# Fitting a minibinder to a leucine patch with an acidic rim

Leucine side chains are most comfortable away from water, while aspartates need water or a polar partner. This site, on a response regulator from Cyanobacteriota, puts the two side by side, so a binder has to accommodate both.

The target, possibly a single domain of the protein: MYSNNRFPSHSISLQGLRVLVVDNHVDSCDLIALLLQPYGVEVKTASLAKQALELLVHWRPNALVSEIALPEVDGFALVQSVRTLTGRWGKRVPMIAVTAHVTEEMRQRALSSGFDQWLTKPLDLDEFIAVLVRSVIDQSPSRAIGFLTGQSLSLNYANIFQVYKTQHDRSKSSQL

The starting 72-residue minibinder: SNVSPTLENRFNRLKQILAKAKSKSSDPEQIKRIEEAQRLVDEKYDAYVKRPKISDSDFLIELIRIAKEAII

Predicted complex (target, then binder):
Amino acid sequence: MYSNNRFPSHSISLQGLRVLVVDNHVDSCDLIALLLQPYGVEVKTASLAKQALELLVHWRPNALVSEIALPEVDGFALVQSVRTLTGRWGKRVPMIAVTAHVTEEMRQRALSSGFDQWLTKPLDLDEFIAVLVRSVIDQSPSRAIGFLTGQSLSLNYANIFQVYKTQHDRSKSSQL
Amino acid sequence: SNVSPTLENRFNRLKQILAKAKSKSSDPEQIKRIEEAQRLVDEKYDAYVKRPKISDSDFLIELIRIAKEAII
Repeated sequence: MYSNNRFPSHSISLQGLRVLVVDNHVDSCDLIALLLQPYGVEVKTASLAKQALELLVHWRPNALVSEIALPEVDGFALVQSVRTLTGRWGKRVPMIAVTAHVTEEMRQRALSSGFDQWLTKPLDLDEFIAVLVRSVIDQSPSRAIGFLTGQSLSLNYANIFQVYKTQHDRSKSSQL
Repeated sequence: SNVSPTLENRFNRLKQILAKAKSKSSDPEQIKRIEEAQRLVDEKYDAYVKRPKISDSDFLIELIRIAKEAII
């Protein structure tokens, strides 16, 4: 029972990571922000794609976690705007899609629209942490050194890799 | 960690998140799940404060898992 947390906050430090959470459900944003705080993550939230793009420009998050079903401008349009803006800067910011419904069409559309990773609701918190850390490491390998507290990089990386591999194998979305 | 808010402050924030989610929900089943989560996090917090068994941060993450199941 107590062993369900595969990423205790004392074994992974994400100090200085800036994560933008985009979801029109404020309580979901608040809960994710509270979850990430023990890891040292700074979180800002947006309920609309327009607000998210403003924060992208002025706050420069290291990663975005976005619901697809957003009002007005949805997550598919958001990710394309993010790619256009960050592409002008010569950067790629990891984007993780979160959605309540999983169809093969939705999965393919999310990946082809420019999301780096895909997670389903109800959100598995261990899987969420693993996917977030992996996405940031893949875009900035030097940042991986700063994520560890009291443990070797190889030990924490093995834990992250195992959770990531389980998600990757189960989804059959091994699109690199 | 060098700088963590006290467990009490973070627990109070979690209670605020649950209360806000309950007041905003129009789904009777979700309201029931949130009320169960509120009761359970209070019980676990009272027990933990009397006899801490893990770090405060890891305990908070356990409470967040309970709240997540009711809200997300």

The binder lays helices 1 and 3 across the target's L31, L34, L35 and L125, which are bordered by D27, D30 and D126. All structures and binding outcomes here come from computation, with nothing measured. Each step makes one substitution in the running best, and it carries forward only if the design ranks better.

## Around the leucine patch

Q: What does R65Q do on binder helix 3?

A: It is predicted to diminish binding. The arginine forms a salt bridge with target D126, hydrogen-bonds to N5 and lies against L125. With the shorter, neutral glutamine, the binder has no reliable placement, possibly for want of that charge pairing.

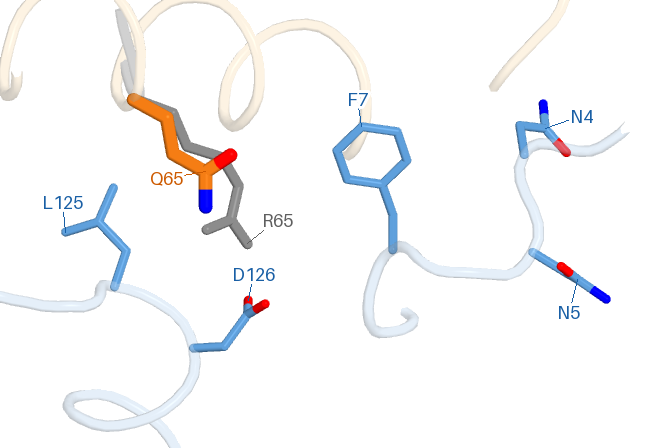
R65Q is shown with the old side chain in gray, the new one in orange, and target residues including N5, L125 and D126 in blue. These views use one predicted model apiece and draw its polar contacts as dashes; the text follows the consensus of the predictions, so the two can differ.

Q: How does L7F, early in helix 1, fare?

A: It ranks worse. Binder L7 has no consistent contact with the target, and the phenylalanine variant's position is uncertain. The contacts do not explain this result.

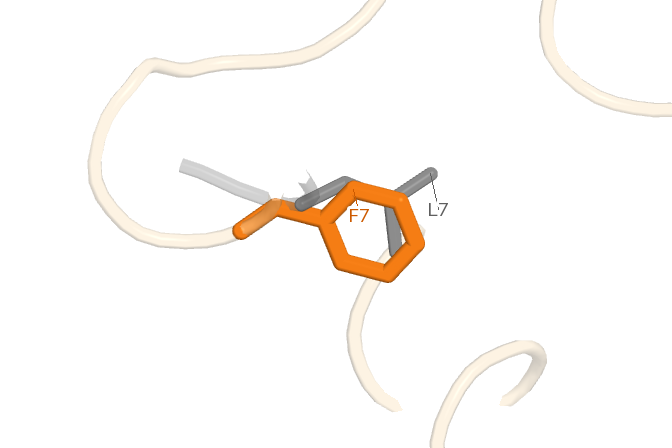
L7F is shown with no target residue close enough to draw.

Q: What about L60F on helix 3?

A: This design is predicted to bind far more tightly and becomes the running best. The leucine only grazes target P38, whereas the phenylalanine rests against L34. The larger ring probably reaches hydrophobic surface that leucine leaves uncovered.

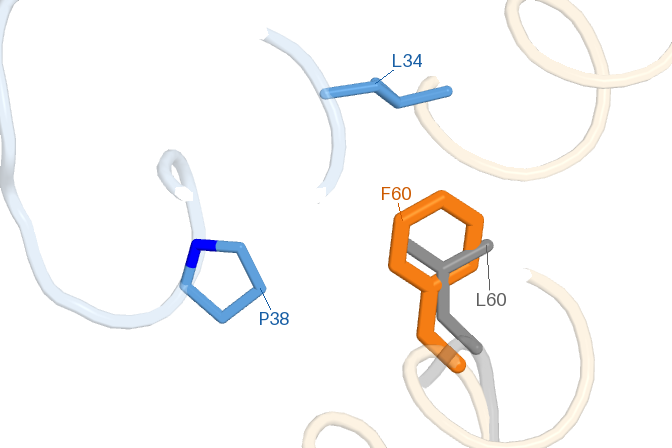
L60F appears beside target L34 and P38.

## Helix 1 and the edge of the site

Q: What follows from R10I?

A: It is expected to reduce affinity sharply. In the running best, the arginine lies along target Q37 and P38, while the isoleucine variant has no dependable bound arrangement. A short, branched side chain may be a poor replacement for a flexible one at this partly polar edge.

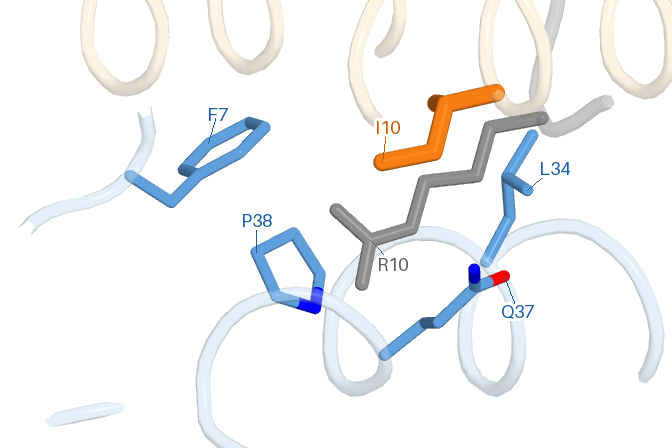
R10I is drawn with target F7, L34, Q37 and P38.

Q: And K24W, toward the other end of the helix?

A: It ranks far worse. The lysine makes a salt bridge with target D27. Tryptophan removes the charge and adds a bulky ring, either of which could explain why the model cannot place this variant with confidence.

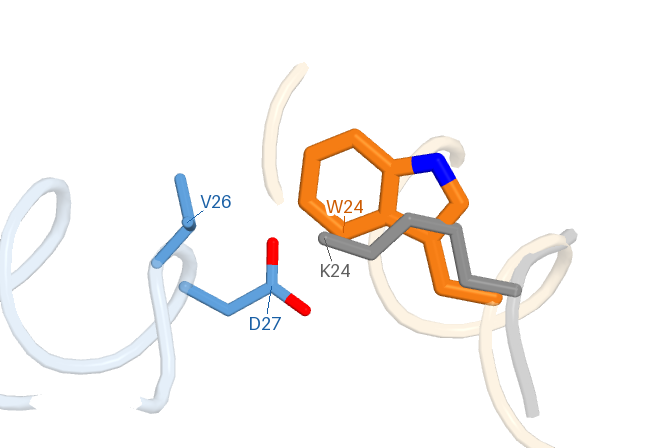
K24W is overlaid on the earlier design's pose, near target V26 and D27.

Q: What happens with K20G, one turn back?

A: It is predicted to boost binding, and G20 joins F60 in the running best. The lysine's salt bridge to target D30 disappears, and glycine merely brushes D27, so the contacts offer no clear explanation. One possibility is that removing the side chain lets the helix settle more comfortably.

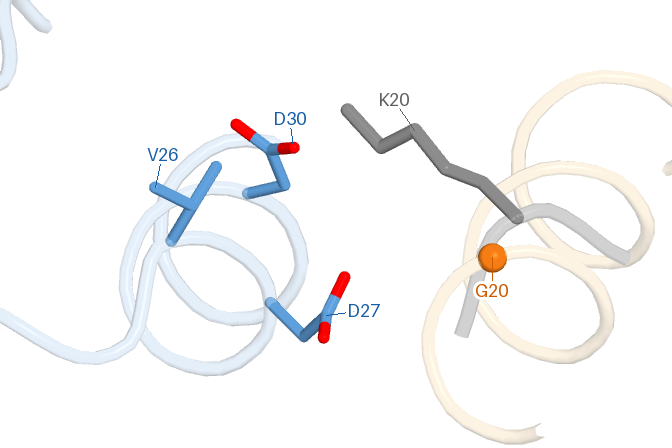
K20G is shown alongside target V26, D27 and D30.

## Helix 3 near the target's N-terminal loop

Q: How does D58N compare?

A: The variant is predicted to bind more weakly. The aspartate sits against target P8 and hydrogen-bonds to the backbone of S9. Asparagine, similar in shape but neutral, instead touches and hydrogen-bonds to H10, apparently an unfavorable exchange.

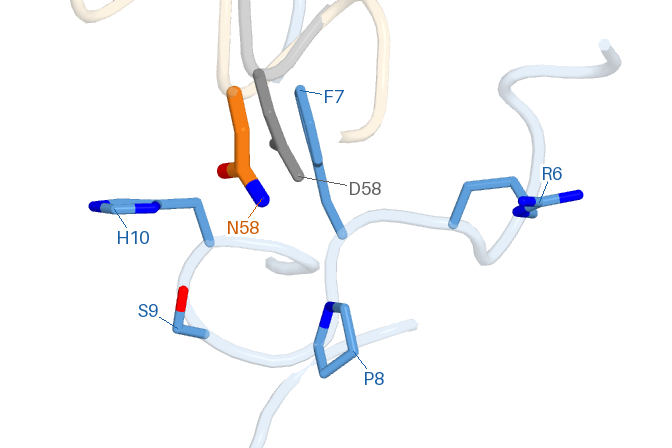
D58N appears with target residues R6 through H10.

Q: What is the effect of I61V, a turn farther along?

A: It ranks worse. Isoleucine reaches target L35, P38 and Y39, but valine, one carbon smaller, keeps only L35. Binder D58 also loses its hold on target P8 and S9. Valine seems too small for this space.

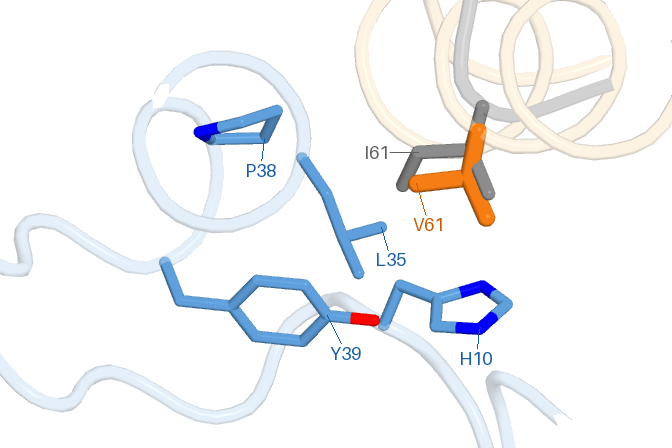
I61V is drawn among target H10, L35, P38 and Y39.

## Opposite the target's D27 and D126

Q: Back on helix 1, what does G20Q do?

A: It is expected to reduce affinity, so glycine stays. Glutamine makes the same glancing contact with target D27 that glycine does. Since glycine outranks both lysine and glutamine, a long polar side chain here may cost more than it contributes.

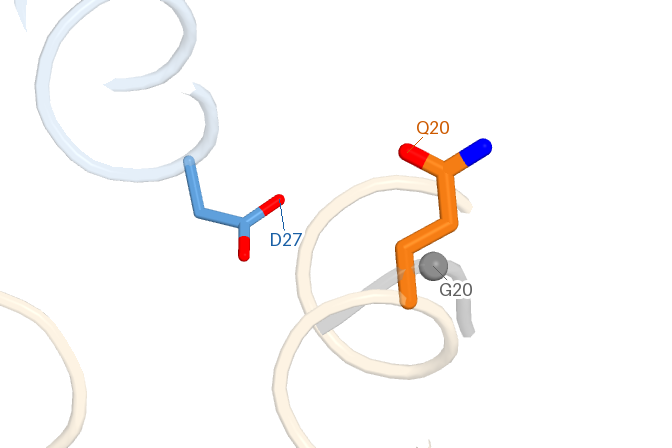
G20Q is shown next to target D27.

Q: Where does R65T, on helix 3, rank?

A: It ranks far worse. Threonine gives up the salt bridge to target D126 and hardly reaches L125. Binder D58 loses target P8 and S9, binder I61 trades L35 for H10, and binder I17 gains L31. Together with R65Q, this suggests that arginine's length and positive charge suit the position.

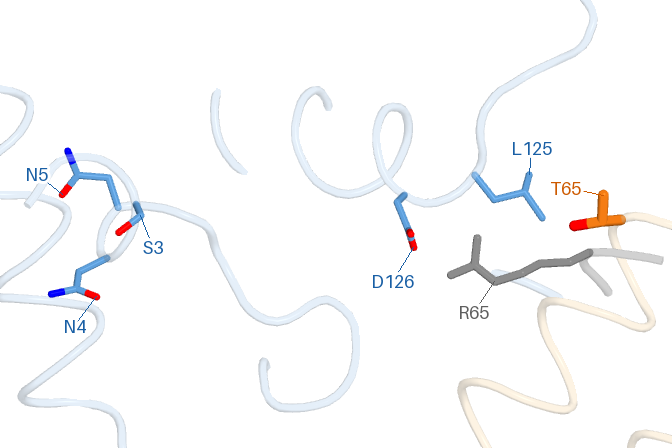
R65T appears with target residues including N5, L125 and D126.

Q: What comes of A21H on helix 1?

A: It is predicted to diminish binding greatly. The alanine's methyl group fits against target D27, and with histidine no trustworthy complex emerges. There is probably too little room for a ring.

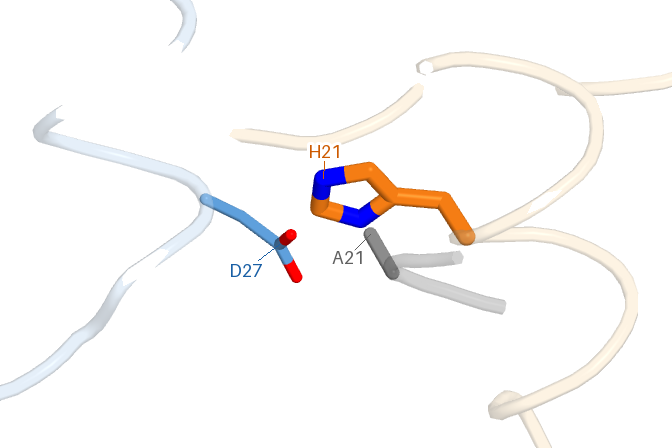
A21H is drawn beside target D27.

## Along the target's L31 and L34

Q: How does I72L, at the binder's C-terminus, turn out?

A: It is expected to enhance affinity and is carried forward. Leucine keeps the contacts with target S28 and L31 and adds I32. The backbone of binder I71 gains a hydrogen bond to target S28, although binder R10 loses Q37. Moving the side chain's branch point outward may let the tail fit more closely.

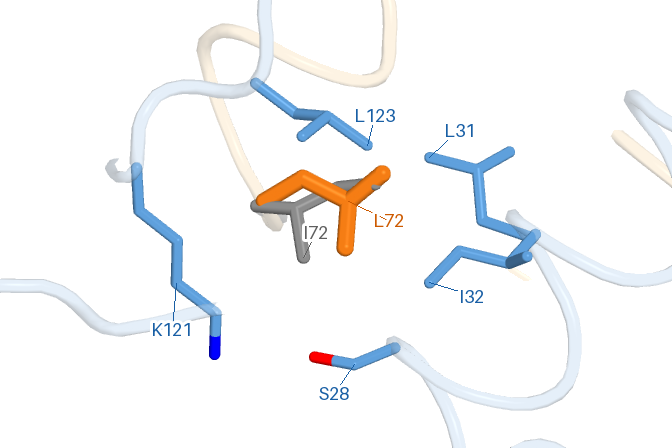
I72L is shown with target S28, L31, I32, K121 and L123.

Q: What about L14E on helix 1?

A: The design is predicted to bind far more weakly. The leucine meets target L34, whereas the glutamate variant has no well-defined placement. Burying a carboxylate against a hydrocarbon is costly, which is a likely cause.

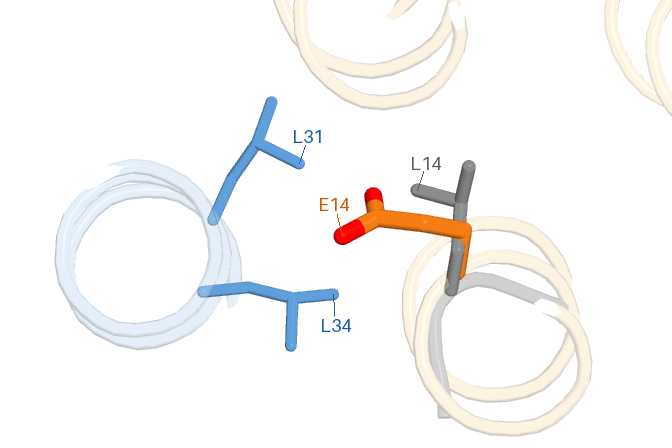
L14E is overlaid on the earlier design's pose, with target L31 and L34.

Q: What does I64N do in the middle of helix 3?

A: It ranks far worse. The isoleucine nestles among target L31, L34, L35 and L125, at the center of the patch. With asparagine the modelled complex becomes unreliable, plausibly because leucine side chains offer an amide no hydrogen bonds to replace those it makes with water.

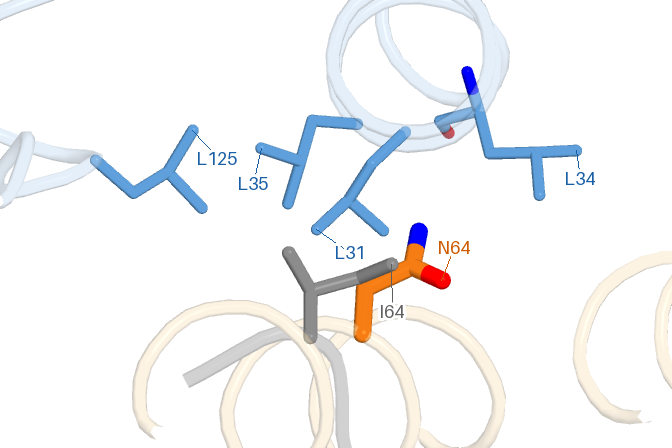
I64N appears amid target L31, L34, L35 and L125.

Q: How does F60R, a turn earlier, fare?

A: It is expected to reduce affinity. Arginine leans on target P38 in place of L34. Binder I17 and A21 gain contacts with target L31 and D27, but binder R10, D58 and I61 lose theirs with P38, S9 and L35, respectively. Of the side chains tried here, only phenylalanine engages L34, which may account for its advantage.

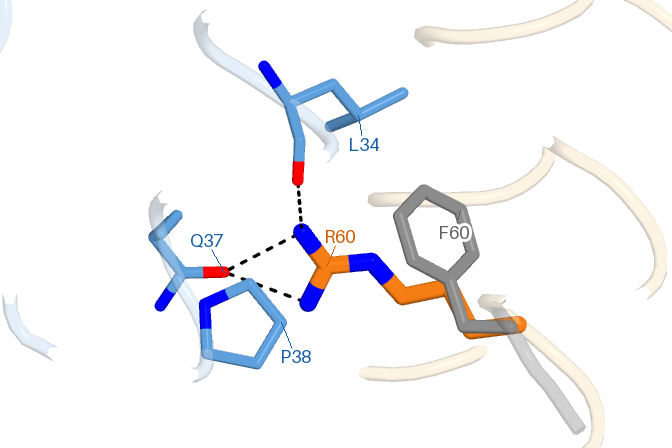
F60R is drawn with target L34, Q37 and P38.

## The two flanks of the patch

Q: What is the result of R13L on helix 1?

A: It is predicted to diminish binding substantially. The arginine both pairs with target D30 and lies against L34. Leucine could in principle supply the nonpolar contact but not the salt bridge, which may be why the variant's placement is uncertain.

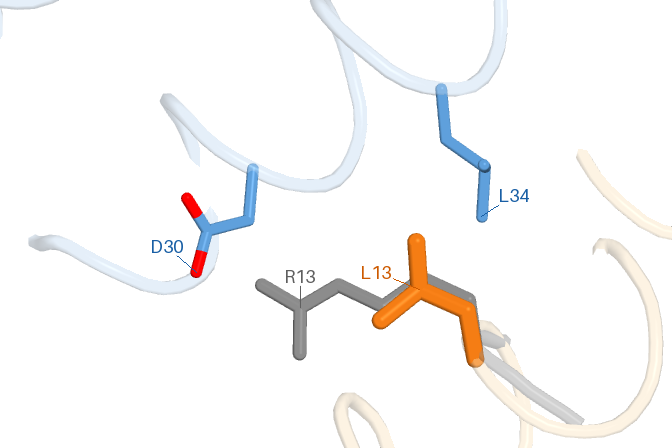
R13L is overlaid on the earlier design's pose, beside target D30 and L34.

Q: And K24E, farther along that helix?

A: This variant is predicted to bind more weakly. The salt bridge to target D27 goes, and glutamate finds no lasting partner, perhaps because like charges repel. With tryptophan also ranking below lysine, positive charge appears to matter here.

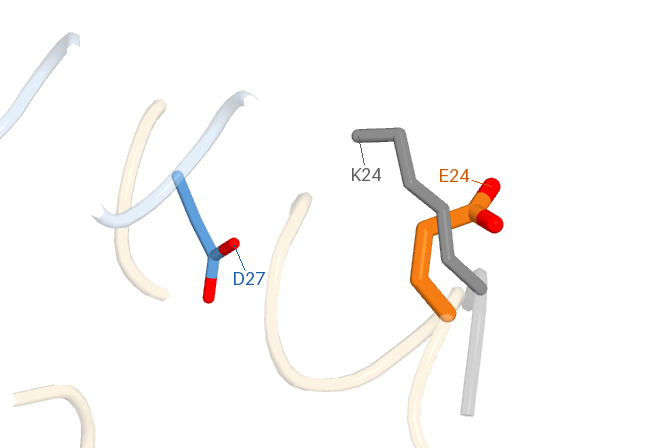
K24E is shown with target D27.

Q: What happens with I61Y on helix 3?

A: It is predicted to boost binding and enters the running best. Tyrosine keeps target L35, gives up Y39 and reaches H10 and L125, while hydrogen-bonding to both the backbone and side chain of D126. Binder I17, A21 and K24 gain contacts with target L31, D27 and V26, respectively, and binder D58 lets go of P8 and S9. Tyrosine seems to offer reach that isoleucine and valine lack, with a ring for the leucines and a hydroxyl for the rim.

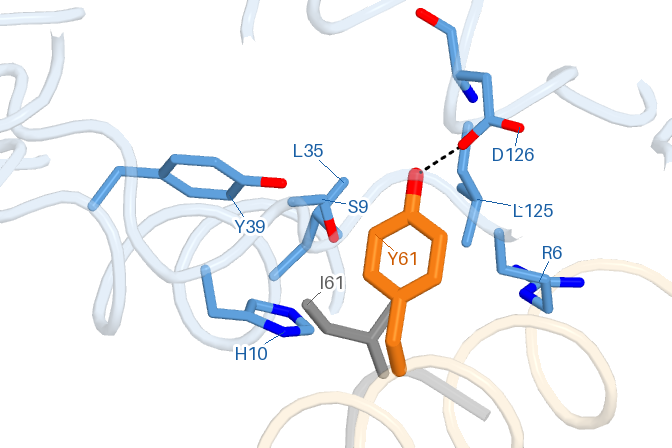
I61Y appears with target residues including H10, L35, Y39, L125 and D126.

## The whole interface

The overall best design, K20G+L60F+I61Y+I72L, is predicted to bind far more tightly than the start, and its interface is modelled with confidence.

Its sequence: SNVSPTLENRFNRLKQILAGAKSKSSDPEQIKRIEEAQRLVDEKYDAYVKRPKISDSDFFYELIRIAKEAIL

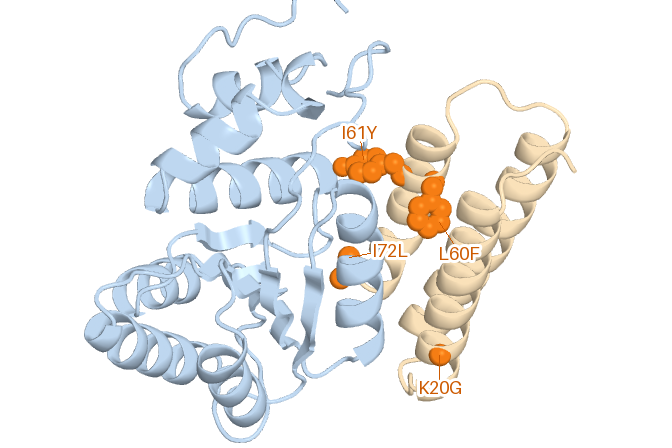
The final complex shows the target in pale blue and the binder in pale orange, with side chains that differ from the start as orange spheres.

The predictions favor a hydrophobic center. Binder I64 sits among the target's leucines, binder L14 and F60 cover target L34, and binder L72 extends the interface to target I32. Polar or charged replacements at positions 14, 60 and 64 all rank worse. Binder I17 and K68 also contact the target in the final model, though no step tests them.

At the rim, the predictions favor long, positive side chains opposite the aspartates: binder R13 with target D30, K24 with D27, and R65 with D126. Binder Y61 links the center to the rim, and position 10 prefers arginine to isoleucine. A salt bridge is not automatically an asset, however, since position 20 ranks better as glycine than as a lysine paired with target D30.

Small residues are favored at binder positions 20 and 21, where helix 1 passes target D27. The changes to avoid, on these predictions, are adding bulk there, shrinking position 61, putting polar groups into the hydrophobic center, and removing the positive charge at 13, 24 or 65.